# A nanobody against the helical face of grass carp interleukin-2

A tyrosine near the C-terminus of grass carp (Ctenopharyngodon idella) interleukin-2 marks the site considered here. It lies on a helical surface where aromatic rings alternate with long polar side chains, and the binder facing it is a nanobody (VHH). All structures are computed, and every statement about binding comes from a prediction, not a measurement.

Target sequence: MSALNWICALTLALVCSLSAQPVKRSIIAQDMFKTAFKGFKDGISAKCPKDTRLYSPDIQEDCLSSALKCTIAELKVLEVECNVTENDDFMMIYEGLNKEKWNTSSSSPRNCTCELYNQTHVKEFVENMERLVQLLYTRTQ

Starting nanobody: QVQLQESGGGLVQAGGSLRLSCAASGSISSIDAAGWYRQAPGKQREFVAISVGGVLEYAGSVKGRFTISRDNAKNTVYLQMNSLEPEDTAVYYCNVADDYEGYWGQGTQVTVSA

The two are predicted to dock like this:
């Protein structure tokens, strides 16, 4: 085998590795992510039992990692409670939060326990989630 | 494509005030979230202030002295800095999110002399 064939094989493997990396959904799917938040915020409460309560992280710069983890975990509760597993808006939000590598670093990080956040109705949960995502977008790219 | 330009930095004596501006230009539609960070020589960049969805948060070391604000009509974020101390000396950076996209400024130097 020639050296050119080895170089092409290594280059192809590198390109395949880079191509196999998740495409940044926040960049490619910006309009879809934004539309999902608007639809979710405006319509999700009607799909949920009125007594649904979710732990709703507030914004604290030193707790962003904990807030994100808590938000993702509570989305699974919401999925079951509101029966939205096949909902496109839910799928976009959940996949975007889970697969994007968000910058949650802080110069003074704390561990914040999810169960110590206030429990809220679904509408306020979604509003707090959107605020968290908007803040995380300031820290990307 | 959005570009951020910080301004308003400079040299000031302790106890003085400065107002930093972060003007966004280009294809910006709104400022959904904004923040100020600073980096002193030999230190890591640190959080100063954020504004998102009506929520404001400040680092403990600047709370009560600094105020973040926004003028969405001018696509500009401000940091009013009062009662400045020599420990506030740093390069100050703004960041913003617009339509689910993030941007950083290049920084403006603030120097507080004793």

Residues are numbered sequentially along each chain, not by an antibody scheme. In the starting model, the binder's CDR3 places Y100 against that tyrosine, target Y137, and against target F33, K34, F37 and V133. CDR1 lies on target Q134, while CDR2 covers target I59, R131 and L135 and reaches the loop at E61. All substitutions are in the binder, and each variant is built from and compared with the incumbent, the best design so far.

## CDR2 and the aromatic patch

Following V55Y, the nanobody is predicted to bind the target more weakly. V55, in CDR2, only grazes target R131, whereas the tyrosine rests on target I59 and hydrogen-bonds to N128. However, binder G53 loses its backbone hydrogen bond to R131, and binder A97 loses contact with target Y137. The larger ring may gain its contacts by shifting the rest of the binder.

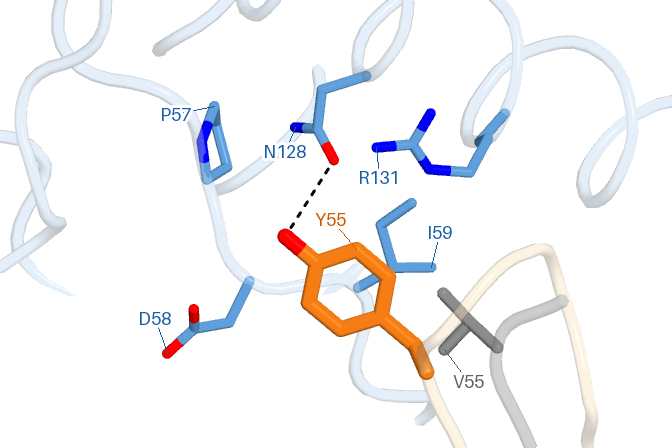
V55Y beside target I59, N128 and R131, with the old side chain in gray, the new one in orange and target residues in blue. Dashes in these pictures mark polar contacts in a single prediction; some don't hold up in repeat predictions, and the text doesn't count them.

I50V+Y103V likely makes a far looser binder than the incumbent. I50, in CDR2, lies against target L135, and Y103, in CDR3, brushes target T138. With both shortened, the model cannot place the nanobody reliably. Lost hydrophobic bulk is a plausible cause, but the two effects cannot be separated.

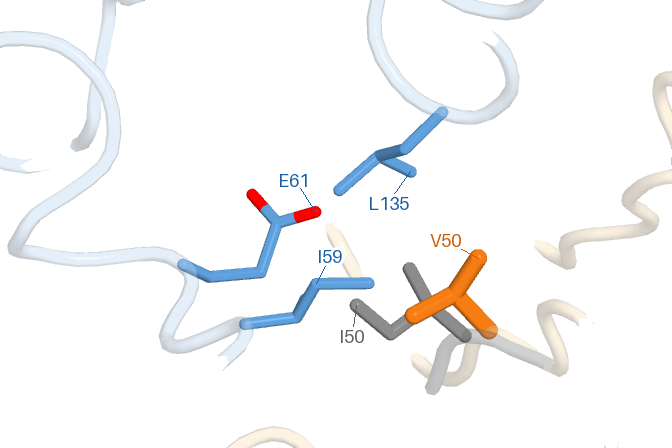
I50V with target I59, E61 and L135.

The predicted effect of Y100F is to boost binding. Removing the hydroxyl from this CDR3 ring costs a hydrogen bond to target E130. The phenylalanine keeps the contacts with target F33, K34, F37, V133 and Y137 and the backbone hydrogen bond to Q30, and it adds both packing and a backbone hydrogen bond with Q134. A purely nonpolar ring appears to settle better into this largely hydrophobic patch. The variant becomes the incumbent.

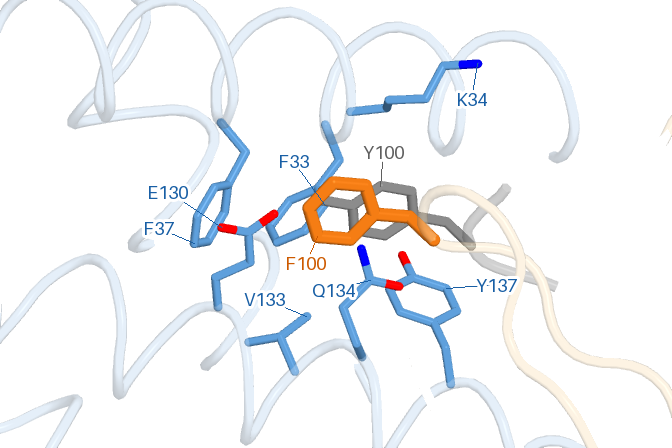
Y100F among target F33, K34, F37, E130, V133, Q134 and Y137.

When A33L is introduced, predicted affinity falls sharply. A33, in CDR1, sits against target Q134, and the leucine variant has no dependable docked position. The methyl group probably fills the available space, leaving no room for a branched chain.

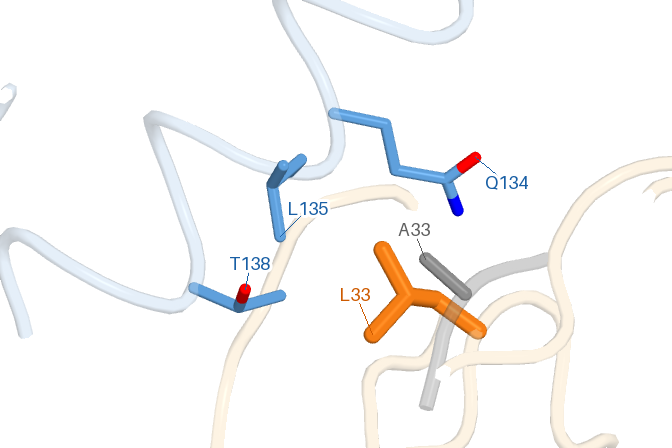
A33L near target Q134, L135 and T138.

Following V52T+F100V, the nanobody is expected to bind far more weakly. V52, in CDR2, touches target I59 and R131, while F100 fills the aromatic patch. No reliable complex emerges. Threonine preserves valine's shape, whereas valine cannot span the surface that a ring covers. That makes position 100 the likelier cause, although this pair alone cannot establish it.

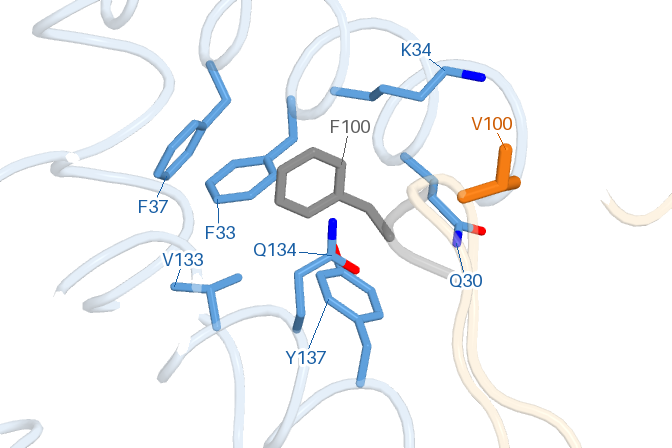
F100V laid onto the earlier design's pose, with target F33, K34, F37, V133 and Y137.

## CDR3 and its supporting residues

I50A+E101R likely makes a much looser binder. The alanine removes most of the side chain that meets target L135, and the arginine reverses the charge of a CDR3 residue lying against target Q30. The model finds no convincing arrangement. A cavity beside L135 or an extra positive charge near target K34 could each be responsible.

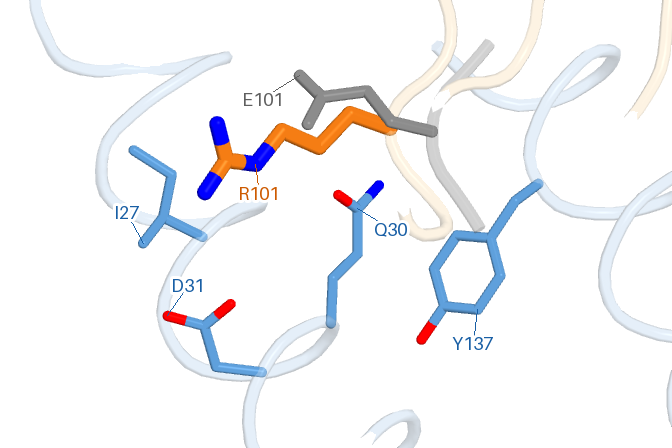
E101R with target I27, Q30, D31 and Y137.

What E101I does on its own is greatly reduce predicted binding. The glutamate's contact with target Q30 looks modest, yet the isoleucine variant cannot be docked with confidence, so the contacts do not explain the size of the loss. An acidic, flexible side chain may suit this polar edge, or the shape of CDR3, better than a branched hydrocarbon does.

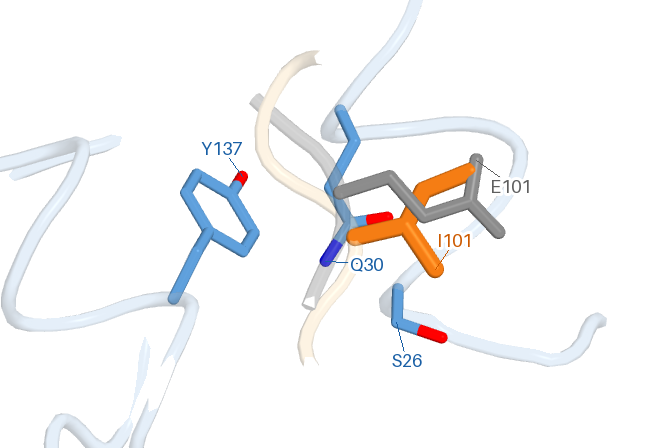
E101I with target S26, Q30 and Y137.

With A34L in the binder, computed affinity drops steeply. A34, in CDR1, scarcely reaches target T138, and the leucine variant again leaves the complex uncertain. With so little direct contact at stake, the leucine may instead crowd the nanobody's own interior and disturb the binding loops.

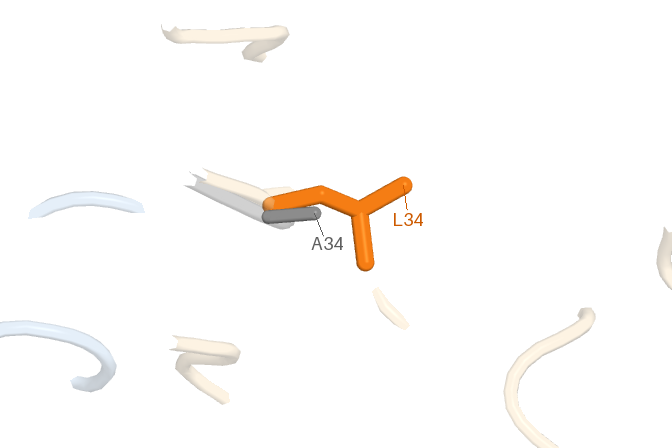
A34L laid onto the earlier design's pose, with no target residue close enough to be drawn.

Following D99N, the nanobody is predicted to bind more strongly. In the incumbent, D99 of CDR3 forms salt bridges with target K34 and K38. The neutral asparagine gives these up and simply rests against K34, while binder E101 now contacts that lysine and forms a salt bridge with it. Removing one of two nearby acids may let the other pair more favorably, so a lost salt bridge need not be a net loss. This variant is the new incumbent.

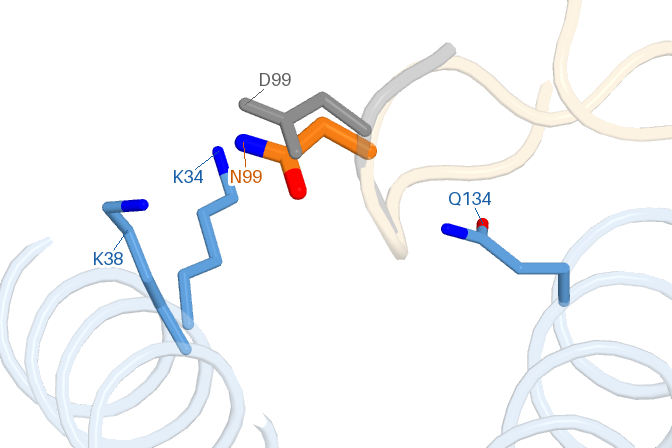
D99N with target K34, K38 and Q134.

## CDR1 and CDR2 along the target helix

D32E likely makes a far looser binder than the incumbent. This CDR1 residue contacts target Q134 both before and after the substitution, and its charge is unchanged. The contacts offer no explanation, but the result shows that one added methylene can matter in these predictions.

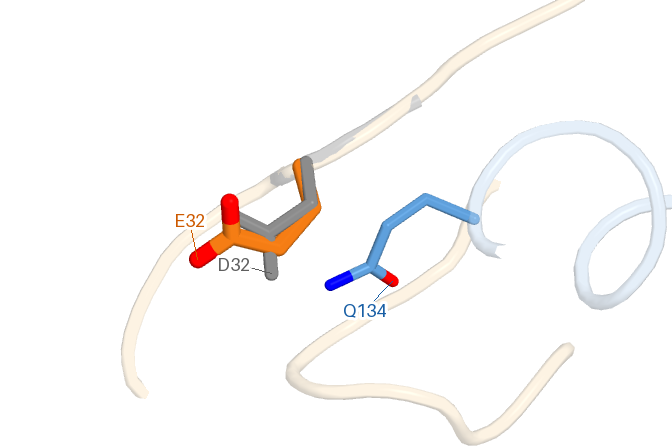
D32E beside target Q134.

The modelled effect of G53E is to reduce binding greatly. In the incumbent, this CDR2 glycine makes only slight contact with target R131. The glutamate lies along R131 and forms a salt bridge with it, and binder V52 gains contact with target L135. However, the new carboxylate also approaches target E130. Repulsion there, or the loss of glycine's backbone freedom, may outweigh the gains.

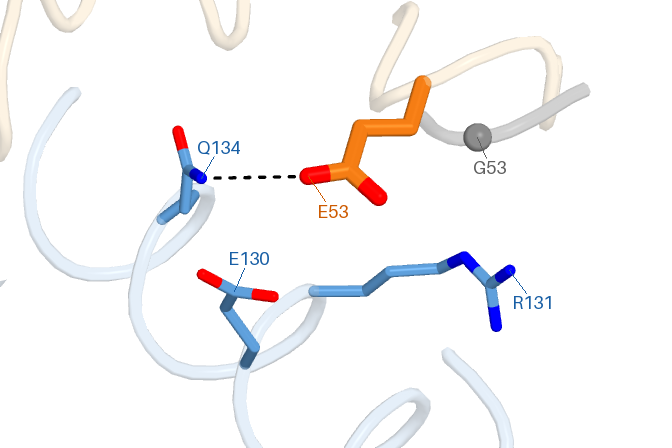
G53E with target E130, R131 and Q134.

When G53P+F100Y is introduced, predicted affinity falls sharply. The proline makes a backbone hydrogen bond to target R131, while binder V52 trades R131 for L135. The tyrosine regains its hydrogen bond to target E130 but loses the backbone bond to Q134. Nearby, binder N99 hydrogen-bonds to target K34, and binder E101 loses its salt bridge and packing with that lysine. The outcome fits the earlier preference for phenylalanine, but a stiffened CDR2 could also contribute.

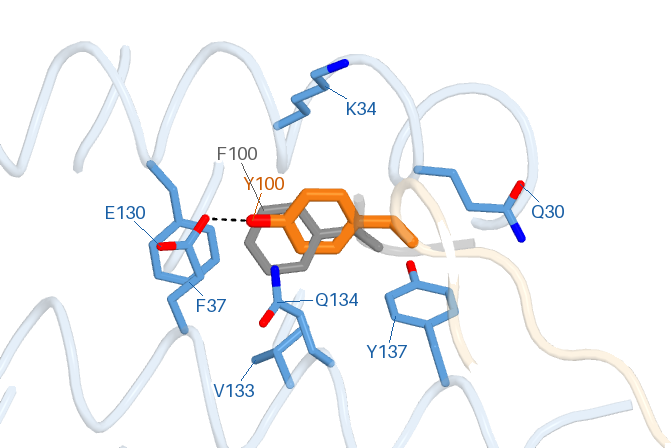
F100Y with target Q30, K34, F37, E130, V133, Q134 and Y137.

Following V52T+E57D, the nanobody is expected to bind more strongly. T52 keeps valine's contacts with target I59 and R131, reaches L135 and adds a hydrogen bond to the backbone of R131. Binder A33 also gains contact with L135. The shorter D57 gives up packing against target Q60 and E61 but keeps the hydrogen bond to the E61 backbone, and it no longer lies close to the like charge of target D62. Both the added hydrogen bond and the eased repulsion could help, and neither substitution is tested alone. The pair is carried forward in the new incumbent.

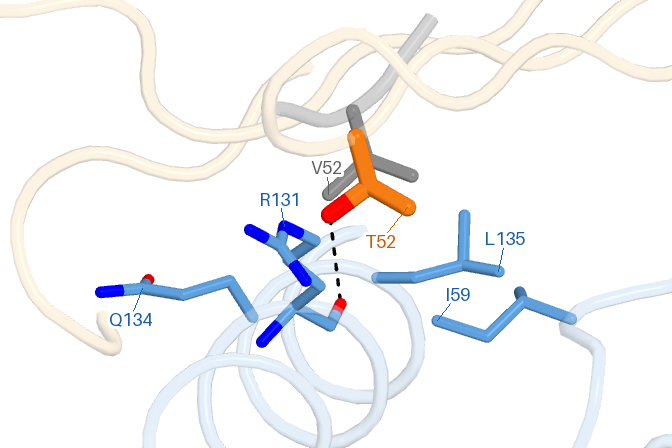
V52T with target I59, R131, Q134 and L135.

## The anchors in CDR3 and CDR2

N95E likely makes a much looser binder. N95, at the base of CDR3, rests against target T138 and hydrogen-bonds to its backbone. With glutamate, no trustworthy placement is found. The longer, charged side chain cannot donate a hydrogen bond as the amide can, and it may be costly to bury.

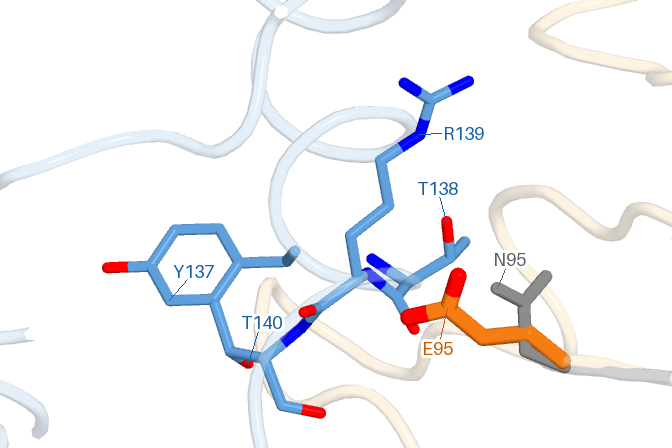
N95E laid onto the earlier design's pose, with target Y137, T138, R139 and T140.

What F100V does by itself is severely reduce predicted binding. The incumbent's ring reaches from target F33 and F37 across to V133 and Y137, and the valine variant has no reliable docked position. This substitution could therefore account for the earlier result with V52T+F100V. Hydrophobicity alone seems insufficient here without the breadth of a ring.

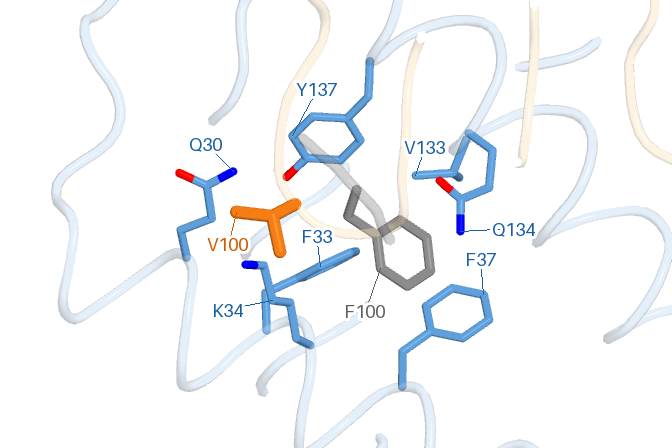
F100V laid onto the earlier design's pose, with target Q30, F33, F37, V133, Q134 and Y137.

With T52S in the binder, predicted affinity holds about level. Serine loses the contacts with target I59 and L135 but still touches R131 and hydrogen-bonds to its backbone. This suggests that the hydroxyl matters more than the methyl group. The incumbent, with T52, is retained.

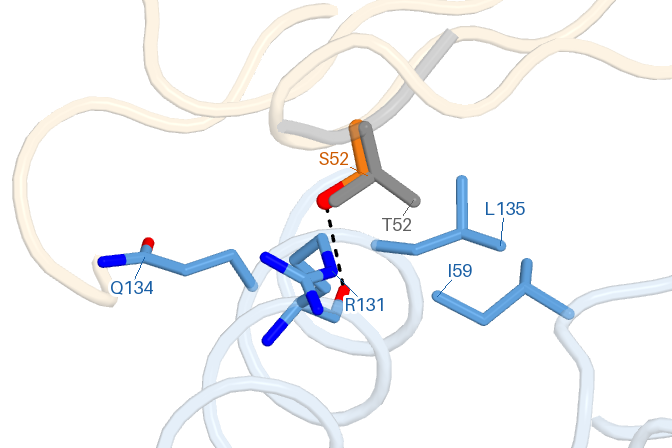
T52S with target I59, R131, Q134 and L135.

## What the target asks of a binder

The best design carries V52T+E57D+D99N+Y100F. It is predicted to bind far better than the starting nanobody, and its interface is modelled with confidence.

Final nanobody: QVQLQESGGGLVQAGGSLRLSCAASGSISSIDAAGWYRQAPGKQREFVAISTGGVLDYAGSVKGRFTISRDNAKNTVYLQMNSLEPEDTAVYYCNVADNFEGYWGQGTQVTVSA

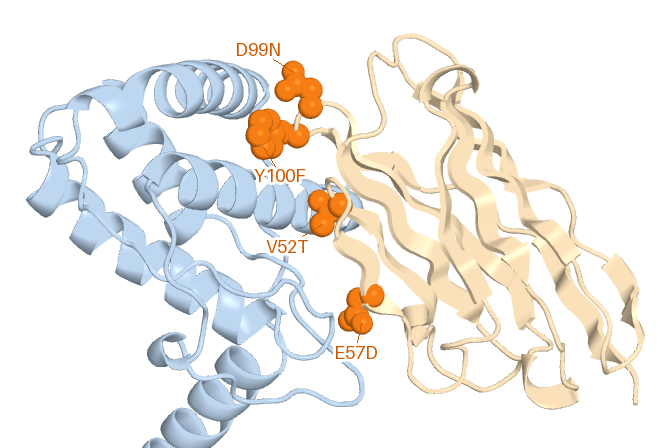
The final complex, with the target in pale blue, the binder in pale orange and the side chains that differ from the start as orange spheres.

The predictions favor an aromatic ring at binder position 100, preferably phenylalanine, against target F33, F37, V133 and Y137. Beside it, they favor neutral asparagine at 99 and glutamate at 101, which pairs with target K34. They also favor keeping binder N95 for its hydrogen bond to the backbone of target T138.

In CDR2, the preferred design has a small hydroxyl-bearing residue at 52, bonded to the backbone of target R131, together with aspartate at 57, bonded to the backbone of target E61. Binder I50 is best kept against target L135, although it is only ever changed alongside another residue. The binder's framework residues Y37 and F47 meet target R139 and E61, and they remain untested along with binder A97.

The predictions disfavor larger side chains at binder D32, A33, A34, G53 and V55, a longer acid at 95, a small residue at 100 and isoleucine at 101. A new hydrogen bond or salt bridge appears to be worth having only when the surrounding loops still fit the target.